# Mutations in an antibody Fv designed against a Mop domain-containing protein

Target, Mop domain-containing protein: MQISARNTLQGQVTSLKLGDVEAEVTLRIEDGVEITATITRASAERLGLAEGKVAHAVIKASDVMIAVGD

Starting Fv, with heavy chain (HC) and light chain (LC) each numbered sequentially: VH: EVKLVESGGGLVKPGGSLKLSCAASGFTFSQAFMSWVRQTPEKRLEWVATIVLSGSKTYSLDSVKGRFTFFRDNARNTLYLQMSSLRSEDTAMYFCSRYSALSGFSYWGQGTLVTVSS VL: DVLMTQTPLSLPVGLGDQASISCRSSQSLDDELTSNFLEWYLQKPGQSPKLLIYKTSSRASGVPDRFSGSGSGTDFTLKISRVEAEDLGVYYCFQHLHDPRTFGGGTKLEIK

Structure prediction before any mutation:
């Protein structure tokens, strides 16, 4: 597998909501830290996603925003 | 403080049944994947099962499928293992553990002993 | 099933010595993105196992920095830089990439 993304975060699926066209996947990256993704239903099925499975959030560096609190 | 207390172990003949319980406290039980791990008399550790947050899905050893039923009661913070058709090779100390694929078996109970013998 | 082979089976050491324990898997523990599927546990006599290392090299809370984990693919190592009496017991590796998830057979760390 070859990808251009620089951010890969291992997570565990805590929620998988399948709609007609889309699927919403929530990964727990660590206690108190979750990432939610929206992908096609077909992709969720092809990837074999299920609650409890390990999956990775893969994010292009250019899509990451940085914020600093006051 | 995280606390896990197993109970329900005992001596049973082959083909018999037992129900194990694990009482949990000190964390949000409904937000934890929970597992059963057993240790044989030879001190081998075996992962037996992991149950998802809602209890709707369980991953387990093939050798226990159809004989062991795993469930949880999130309102009572309790994990259960119903064993049936017990075999001598099921003899082990059974541990309840809070599990995460990201941080492992981070907390273990003291275990409850199951002995399957004629 | 993925076989996890630990060597040595028994490791006699002197206090203050370095110890090294090997865990080898019959299949790769890489998912092409990480090798973060290997854990180490210590079981002291009369106690339940305790997590030492997760994600191959991350120390669990309260684990001293004399413990270090490393490896990838099929070959993983736990090192203890200076063995103390409290480190004695049986060490187990555990893989969770492949179902069924499996433990190694154990390595007993004991005094010479």
């Amino acid at each position: 597998m070859q990808i251009s993304a620089r951010n890969t975060l291992q997570g565990q699926v805590t929620s998988l909501k399948l709609g007609d066209v889309e699927a919403e996947v929530t990964l727990r990256i660590e206690d108190g830290v979750e990432i939610t993704a929206t992908i096609t239903r077909a992709s969720a099925e092809r990837l074999g996603l299920a609650e409890g499975k390990v999956a990775h959030a893969v994010i292009k560096a250019s899509d990451v925003m940085i914020a600093v609190g006051d | 403080e995280v606390k896990l207390v197993e109970s329900g172990g005992g001596l049973v003949k082959p083909g018999g049944s037992l129900k194990l319980s694990c009482a949990a406290s000190g964390f949000t039980f409904s937000q934890a994947f929970m597992s059963w791990v057993r240790q044989t008399p030879e001190k081998r550790l075996e992962w037996v099962a992991t149950i998802v947050l809602s209890g709707s899905k369980t991953y387990s050893l093939d050798s226990v499928k159809g004989r062991f039923t795993f469930f949880r009661d999130n309102a009572r913070n309790t994990l259960y293992l119903q064993m049936s058709s017990l075999r001598s090779e099921d003899t082990a100390m059974y541990f309840c553990s809070r599990y995460s694929a990201l941080s492992g078996f981070s907390y273990w109970g003291q275990g409850t002993l199951v002995t399957v013998s004629s | 099933d993925v076989l996890m082979t630990q060597t040595p089976l028994s490791l006699p050491v002197g206090l203050g010595d370095q110890a090294s324990i090997s865990c080898r898997s019959s299949q790769s523990l890489d998912d092409e993105l990480t090798s973060n599927f290997l854990e180490w546990y210590l079981q002291k006599p009369g106690q339940s196992p305790k997590l030492l290392i997760y994600k191959t090299s991350s120390r669990a809370s309260g684990v001293p920095d004399r413990f270090s984990g490393s490896g990838s693919g099929t070959d993983f190592t736990l090192k203890i830089s200076r063995v103390e009496a409290e480190d004695l017991g049986v060490y187990y590796c555990f893989q969770h990439l492949h179902d069924p998830r499996t433990f190694g057979g154990g390595t007993k760390l004991e005094i010479k």

All structures are computed rather than measured, and each outcome comes from comparing predicted interfaces.

## Trial 1

HC Y59→G with HC Y99→T gives a predicted loss against the starting design, which remains the parent. In CDR-H2, Y59 hydrogen-bonds to the backbone of target E51 and rests against target K53, contacts that glycine has no side chain to supply. Y99, in CDR-H3, has no stable target contact. The variant cannot be placed reliably, so its own contacts are unknown.

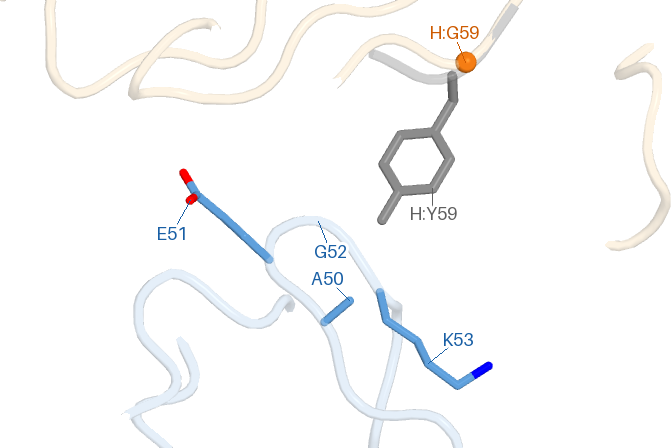
HC Y59→G near target E51 and K53, with the old side chain in gray, the new in orange and target residues in blue. These views use one predicted model apiece and draw its polar contacts as dashes; the text follows the consensus of the predictions, so the two can differ.

## Trial 2

With HC Y59→N and HC S100→N, predicted affinity decreases sharply, and neither mutation is kept. Asparagine is polar but lacks tyrosine's reach and ring, while S100 in CDR-H3 only grazes target Q12 in the parent. The variant's binding mode is uncertain, leaving the cause unresolved.

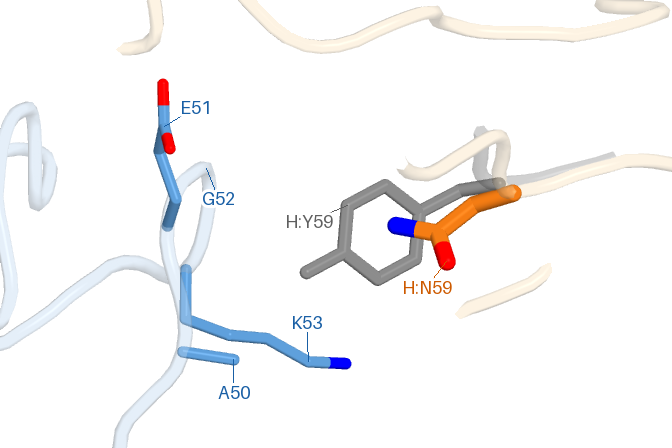
HC Y59→N near target E51 and K53, with the variant superposed on the parent's pose.

## Trial 3

The variant carrying HC F33→G and HC S100→A ranks far lower, so the parent stays. HC F33, in CDR-H1, lies across target Q12, T14 and G52. Removing its ring plausibly matters more than trimming the marginal S100, although the model yields no dependable arrangement to check this against.

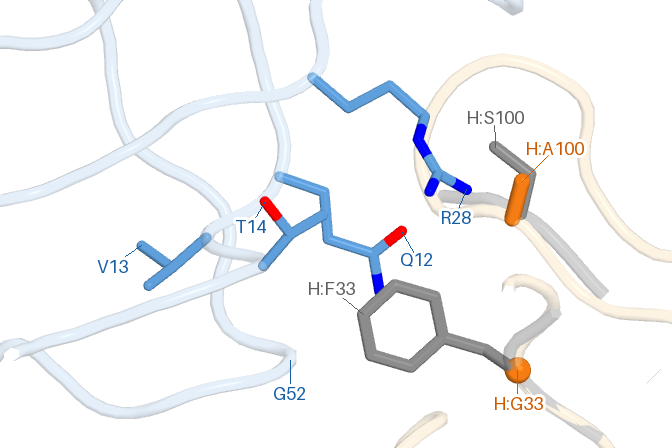
HC F33→G and HC S100→A near target Q12, T14 and G52.

## Trial 4

LC L33→F and LC S58→N bring a predicted gain, and this variant becomes the parent. In CDR-L1, leucine contacts target M1, I3 and H56. Phenylalanine keeps M1 and H56 and trades I3 for the strand residues T8 and V58, suggesting that a broad ring suits this patch. LC E32 loses its hydrogen bond to the target M1 backbone, and LC T34 leaves H56. Position 58, in CDR-L2, makes no lasting contact with either side chain, though its contribution cannot be excluded.

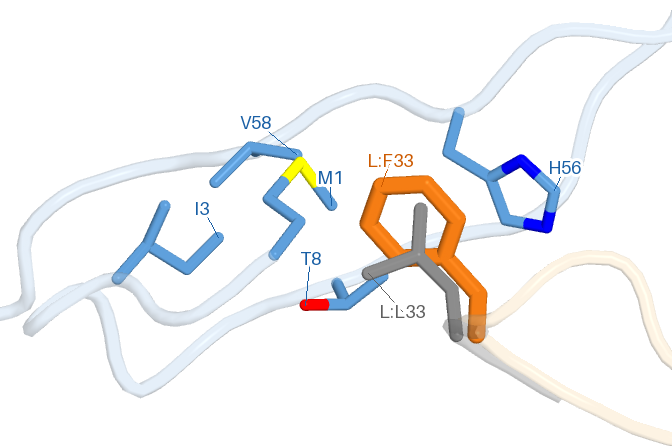
LC L33→F among target M1, I3, T8, H56 and V58.

## Trial 5

Combining HC Y59→I with LC F33→L produces a large predicted loss, and the parent is retained. I59 holds neither target E51 nor K53. The restored LC leucine contacts target M1 and H56 but misses T8 and V58. Both sites exchange a ring for a shorter aliphatic group, so either could be responsible.

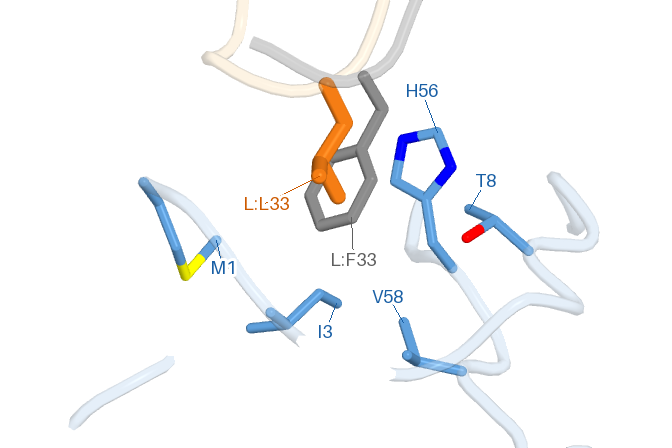
LC F33→L near target M1, T8, H56 and V58.

## Trial 6

The Fv with HC T28→D and HC Y99→W is predicted to bind better, and both mutations carry forward. Position 28, in CDR-H1, has no consistent target contact before or after, and W99 merely brushes target Q12. Elsewhere, LC D99 in CDR-L3 gains a salt bridge to target K53. The larger indole may adjust how the loops sit, but any such effect is inferred and cannot be separated from that of D28.

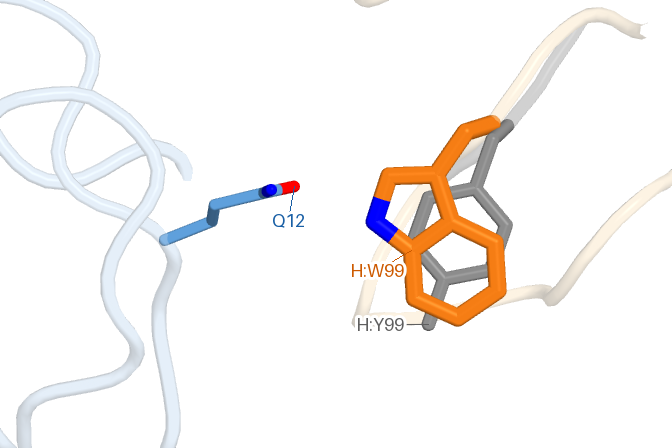
HC Y99→W beside target Q12.

## Trial 7

HC A101→F with HC L102→R ranks far below the parent, which is kept. In CDR-H3, F101 spreads over target Q10, G11, Q12 and V54 but loses alanine's backbone hydrogen bond to Q12. R102 forms a salt bridge with target E30, abandoning leucine's contacts with Q10, G11, R28 and I29. HC K57 gains target A50, while LC F33 loses target V58. The new contacts apparently fail to compensate for the original close fit of CDR-H3.

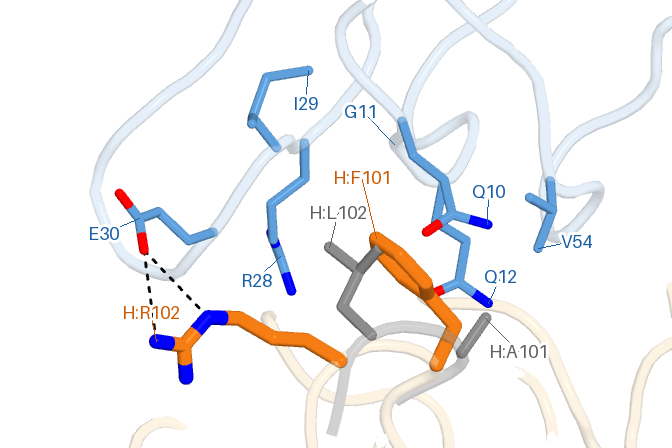
HC L102→R and HC A101→F near target Q10, G11, Q12, I29 and E30.

## Trial 8

Predicted affinity falls steeply with HC F33→Y and LC F33→I, leaving the parent unchanged. The tyrosine keeps target Q12 and G52 and hydrogen-bonds to the V13 backbone, but no longer contacts T14. The isoleucine, like leucine before it, retains target M1 and H56 without T8 or V58. LC R101 also comes close to target K53, a potentially repulsive pairing of positive charges.

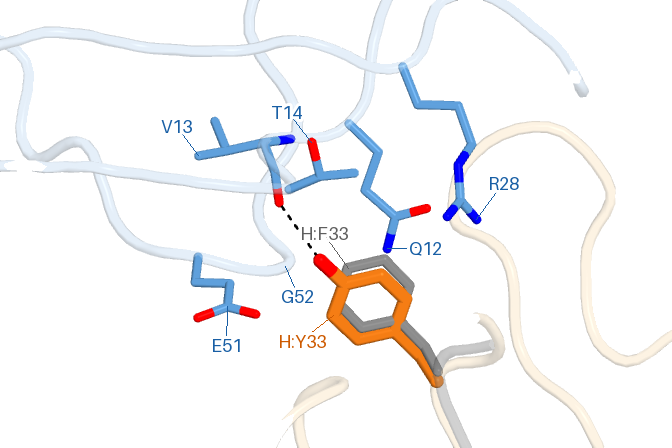
HC F33→Y near target Q12, V13, T14 and G52.

## Trial 9

A large predicted loss follows HC K57→F and LC D31→P, and both are discarded. K57, in CDR-H2, only skims target A50 and E51, and phenylalanine finds no stable partner. Proline removes the hydrogen bond from LC D31 to target H56 and may reshape CDR-L1. The LC D99 salt bridge also disappears, as do the contacts of LC F33 with target M1 and HC L102 with target R28.

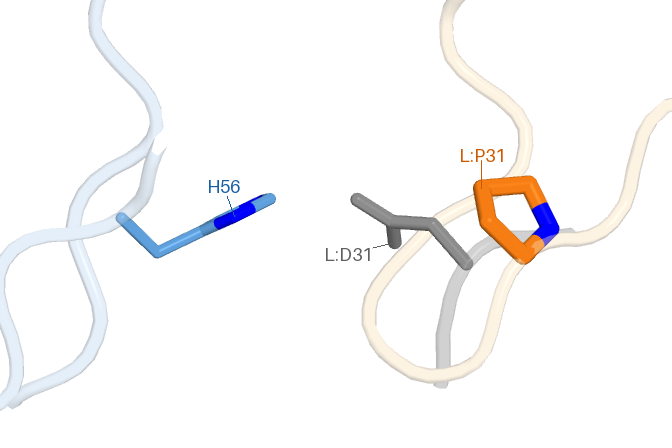
LC D31→P beside target H56.

## Trial 10

With HC L102→F and LC D31→R, the Fv is predicted to bind much worse, so the parent stands. F102 contacts target G11 and Q12, giving up Q10, R28 and I29, perhaps because a rigid ring fits less well than an aliphatic chain. LC R31 only grazes target V54 and, like proline, fails to preserve the hydrogen bond to H56.

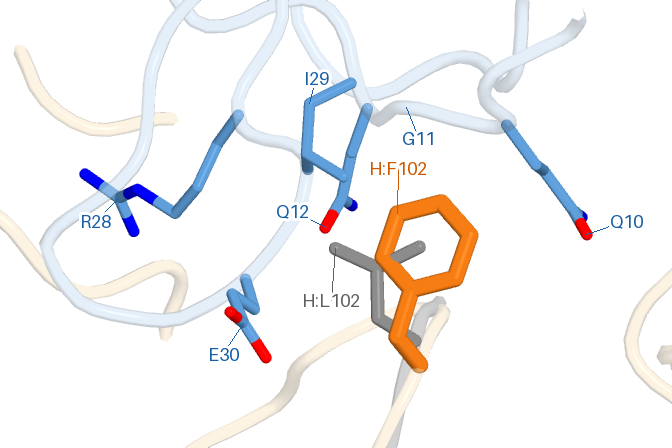
HC L102→F near target Q10, G11, Q12, R28 and I29.

## Trial 11

HC Y59→S together with LC D99→G ranks much lower and is not adopted. Serine has a hydroxyl but is probably too short to reach the target E51 backbone, and glycine cannot form the salt bridge. Target K53 thus loses both its aromatic neighbor and its countercharge. HC L102 also loses contact with target R28.

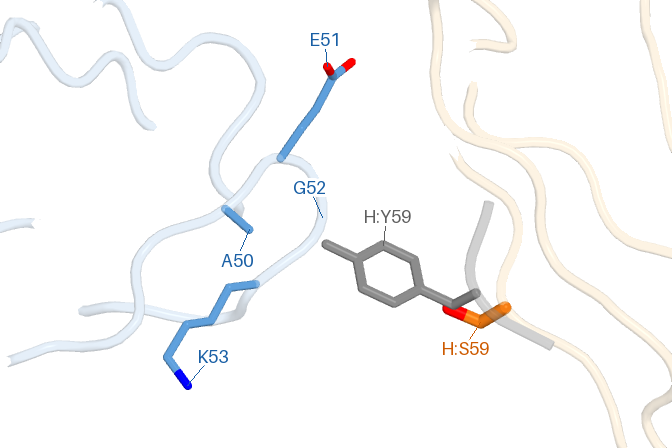
HC Y59→S near target E51 and K53.

## Trial 12

For HC F33→L and HC S54→A, predicted affinity decreases markedly, and the parent is kept. Leucine retains target Q12 but not T14 or G52, while A54 in CDR-H2 drops serine's faint contact with E51. The surroundings rearrange: HC Y59 gains target A50 and a hydrogen bond to E51 but leaves K53, and HC W99 hydrogen-bonds to the G52 backbone. HC L53 loses target T14, and HC L102 loses R28. The added polar contacts do not appear to make up for the lost packing.

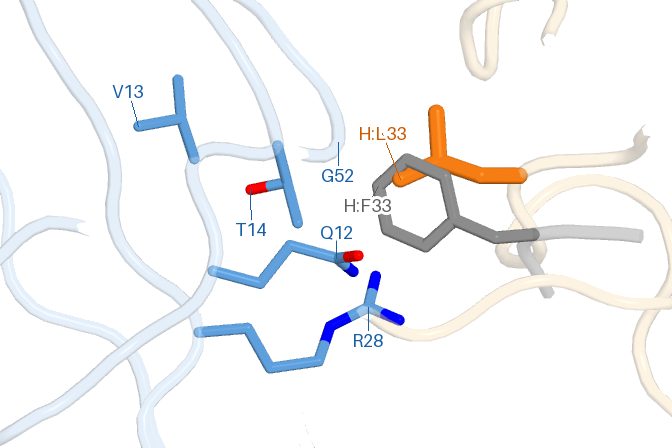
HC F33→L near target Q12, T14 and G52.

## Trial 13

HC L102→M with LC R101→H ranks higher and replaces the parent. Methionine keeps target Q10, G11 and I29, though not R28, and its flexible chain may settle more easily there. Neither LC residue at 101, in CDR-L3, contacts the target consistently, but histidine could reduce positive charge near target K53. The contacts do not clearly explain the predicted gain, and neither mutation is isolated.

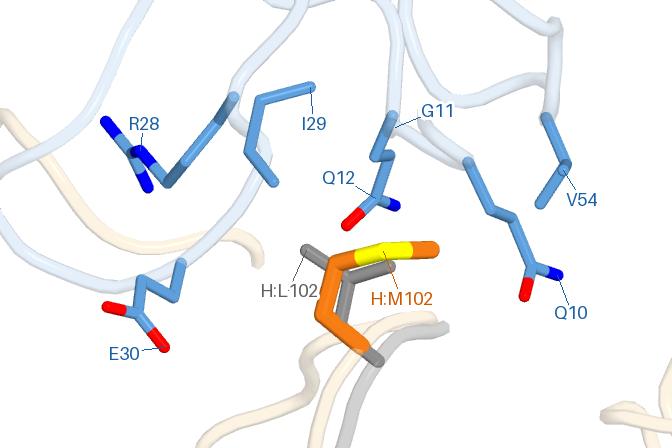
HC L102→M near target Q10, G11, R28 and I29.

## Trial 14

Pairing HC F33→L with HC Y59→H gives a large predicted loss, so the parent remains. Leucine again holds only target Q12. Histidine preserves the hydrogen bond to the target E51 backbone, but its smaller ring loses K53. LC E32 picks up a contact with target M1, evidently too little to compensate.

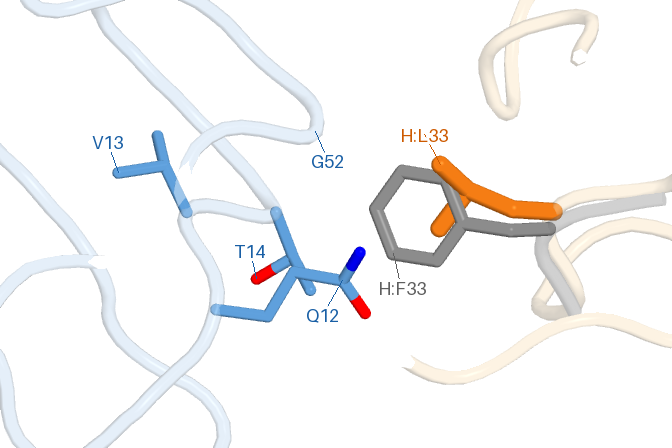
HC F33→L beside target Q12, V13, T14 and G52.

## Trial 15

The variant with HC Y59→F and HC M102→I is predicted to bind worse and is set aside. F59 still lies against target K53 but lacks the hydroxyl that bonds to the E51 backbone. I102 contacts the same target residues as methionine. HC F33 and the HC L53 backbone gain contacts with target E51, and LC E32 with M1. The missing hydroxyl is the most visible deficit, although isoleucine's branched shape may also contribute.

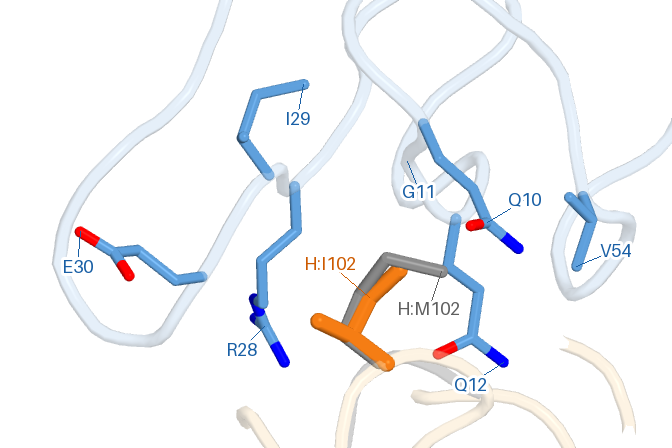
HC M102→I near target Q10, G11 and I29.

## Trial 16

Predicted affinity drops substantially with HC F33→L and LC N36→S, and neither is retained. In CDR-L1, serine maintains asparagine's hydrogen bond to target Q10. The leucine once more misses target T14 and G52, and HC M102 loses I29. Its recurrence in poorly ranked variants with different partners implicates HC F33→L, without isolating it.

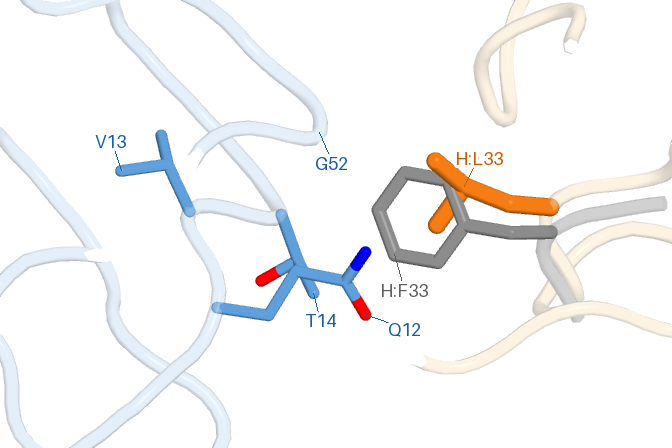
HC F33→L near target Q12, T14 and G52.

## Trial 17

HC Y59→F and LC D99→Y rank far lower, and the parent stays. Neutral tyrosine at LC 99 loses the salt bridge to target K53 and finds no lasting substitute. F59 now only brushes target E51, without the K53 contact it keeps in trial 15. The larger predicted loss here suggests that LC D99 helps anchor this region, though the variants also differ at HC 102.

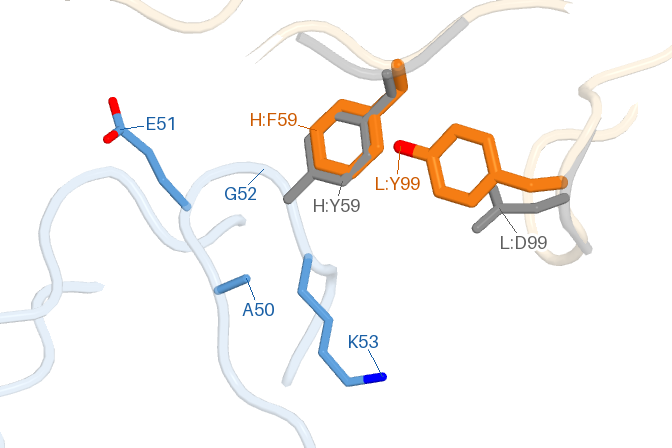
HC Y59→F and LC D99→Y near target E51 and K53.

## Final design

The best design is the variant from trial 13, which ranks far higher than the start and has a confidently predicted interface. It carries HC T28→D, Y99→W and L102→M, and LC L33→F, S58→N and R101→H.

Final sequence: VH: EVKLVESGGGLVKPGGSLKLSCAASGFDFSQAFMSWVRQTPEKRLEWVATIVLSGSKTYSLDSVKGRFTFFRDNARNTLYLQMSSLRSEDTAMYFCSRWSAMSGFSYWGQGTLVTVSS VL: DVLMTQTPLSLPVGLGDQASISCRSSQSLDDEFTSNFLEWYLQKPGQSPKLLIYKTSNRASGVPDRFSGSGSGTDFTLKISRVEAEDLGVYYCFQHLHDPHTFGGGTKLEIK

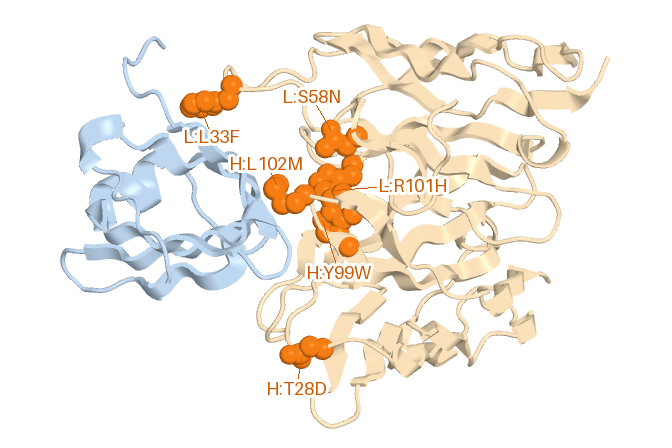
The final complex, with the target in pale blue, the binder in pale orange and side chains that differ from the start as orange spheres.

## What the predictions favor

The predictions favor aromatic side chains at three sites: phenylalanine at HC 33 over target Q12, T14 and G52; phenylalanine at LC 33 against target T8, H56 and V58; and tyrosine at HC 59. Of the residues tried there, only tyrosine both bonds to the target E51 backbone and lies against K53.

In CDR-H3, they favor a small HC A101, whose backbone bonds to target Q12, and a flexible aliphatic residue at HC 102, methionine in the best design, against target Q10, G11 and I29. The supporting HC W99 accompanies a predicted gain with little direct contact.

Aspartates are preferred at LC 31, for target H56, and LC 99, for target K53. The remaining contacts link HC Q31 to target R28, HC V52 and S56 to E51, LC N36 to Q10, and LC F37 to V54.

The changes to avoid are shrinking the contacting rings, adding a hydroxyl at HC 33 or removing it at HC 59, placing a ring at HC 101 or 102 or arginine at HC 102, and replacing either aspartate. A new hydrogen bond or salt bridge does not ensure a predicted gain when existing packing is lost. Because every trial pairs mutations, these preferences for individual positions remain inferences.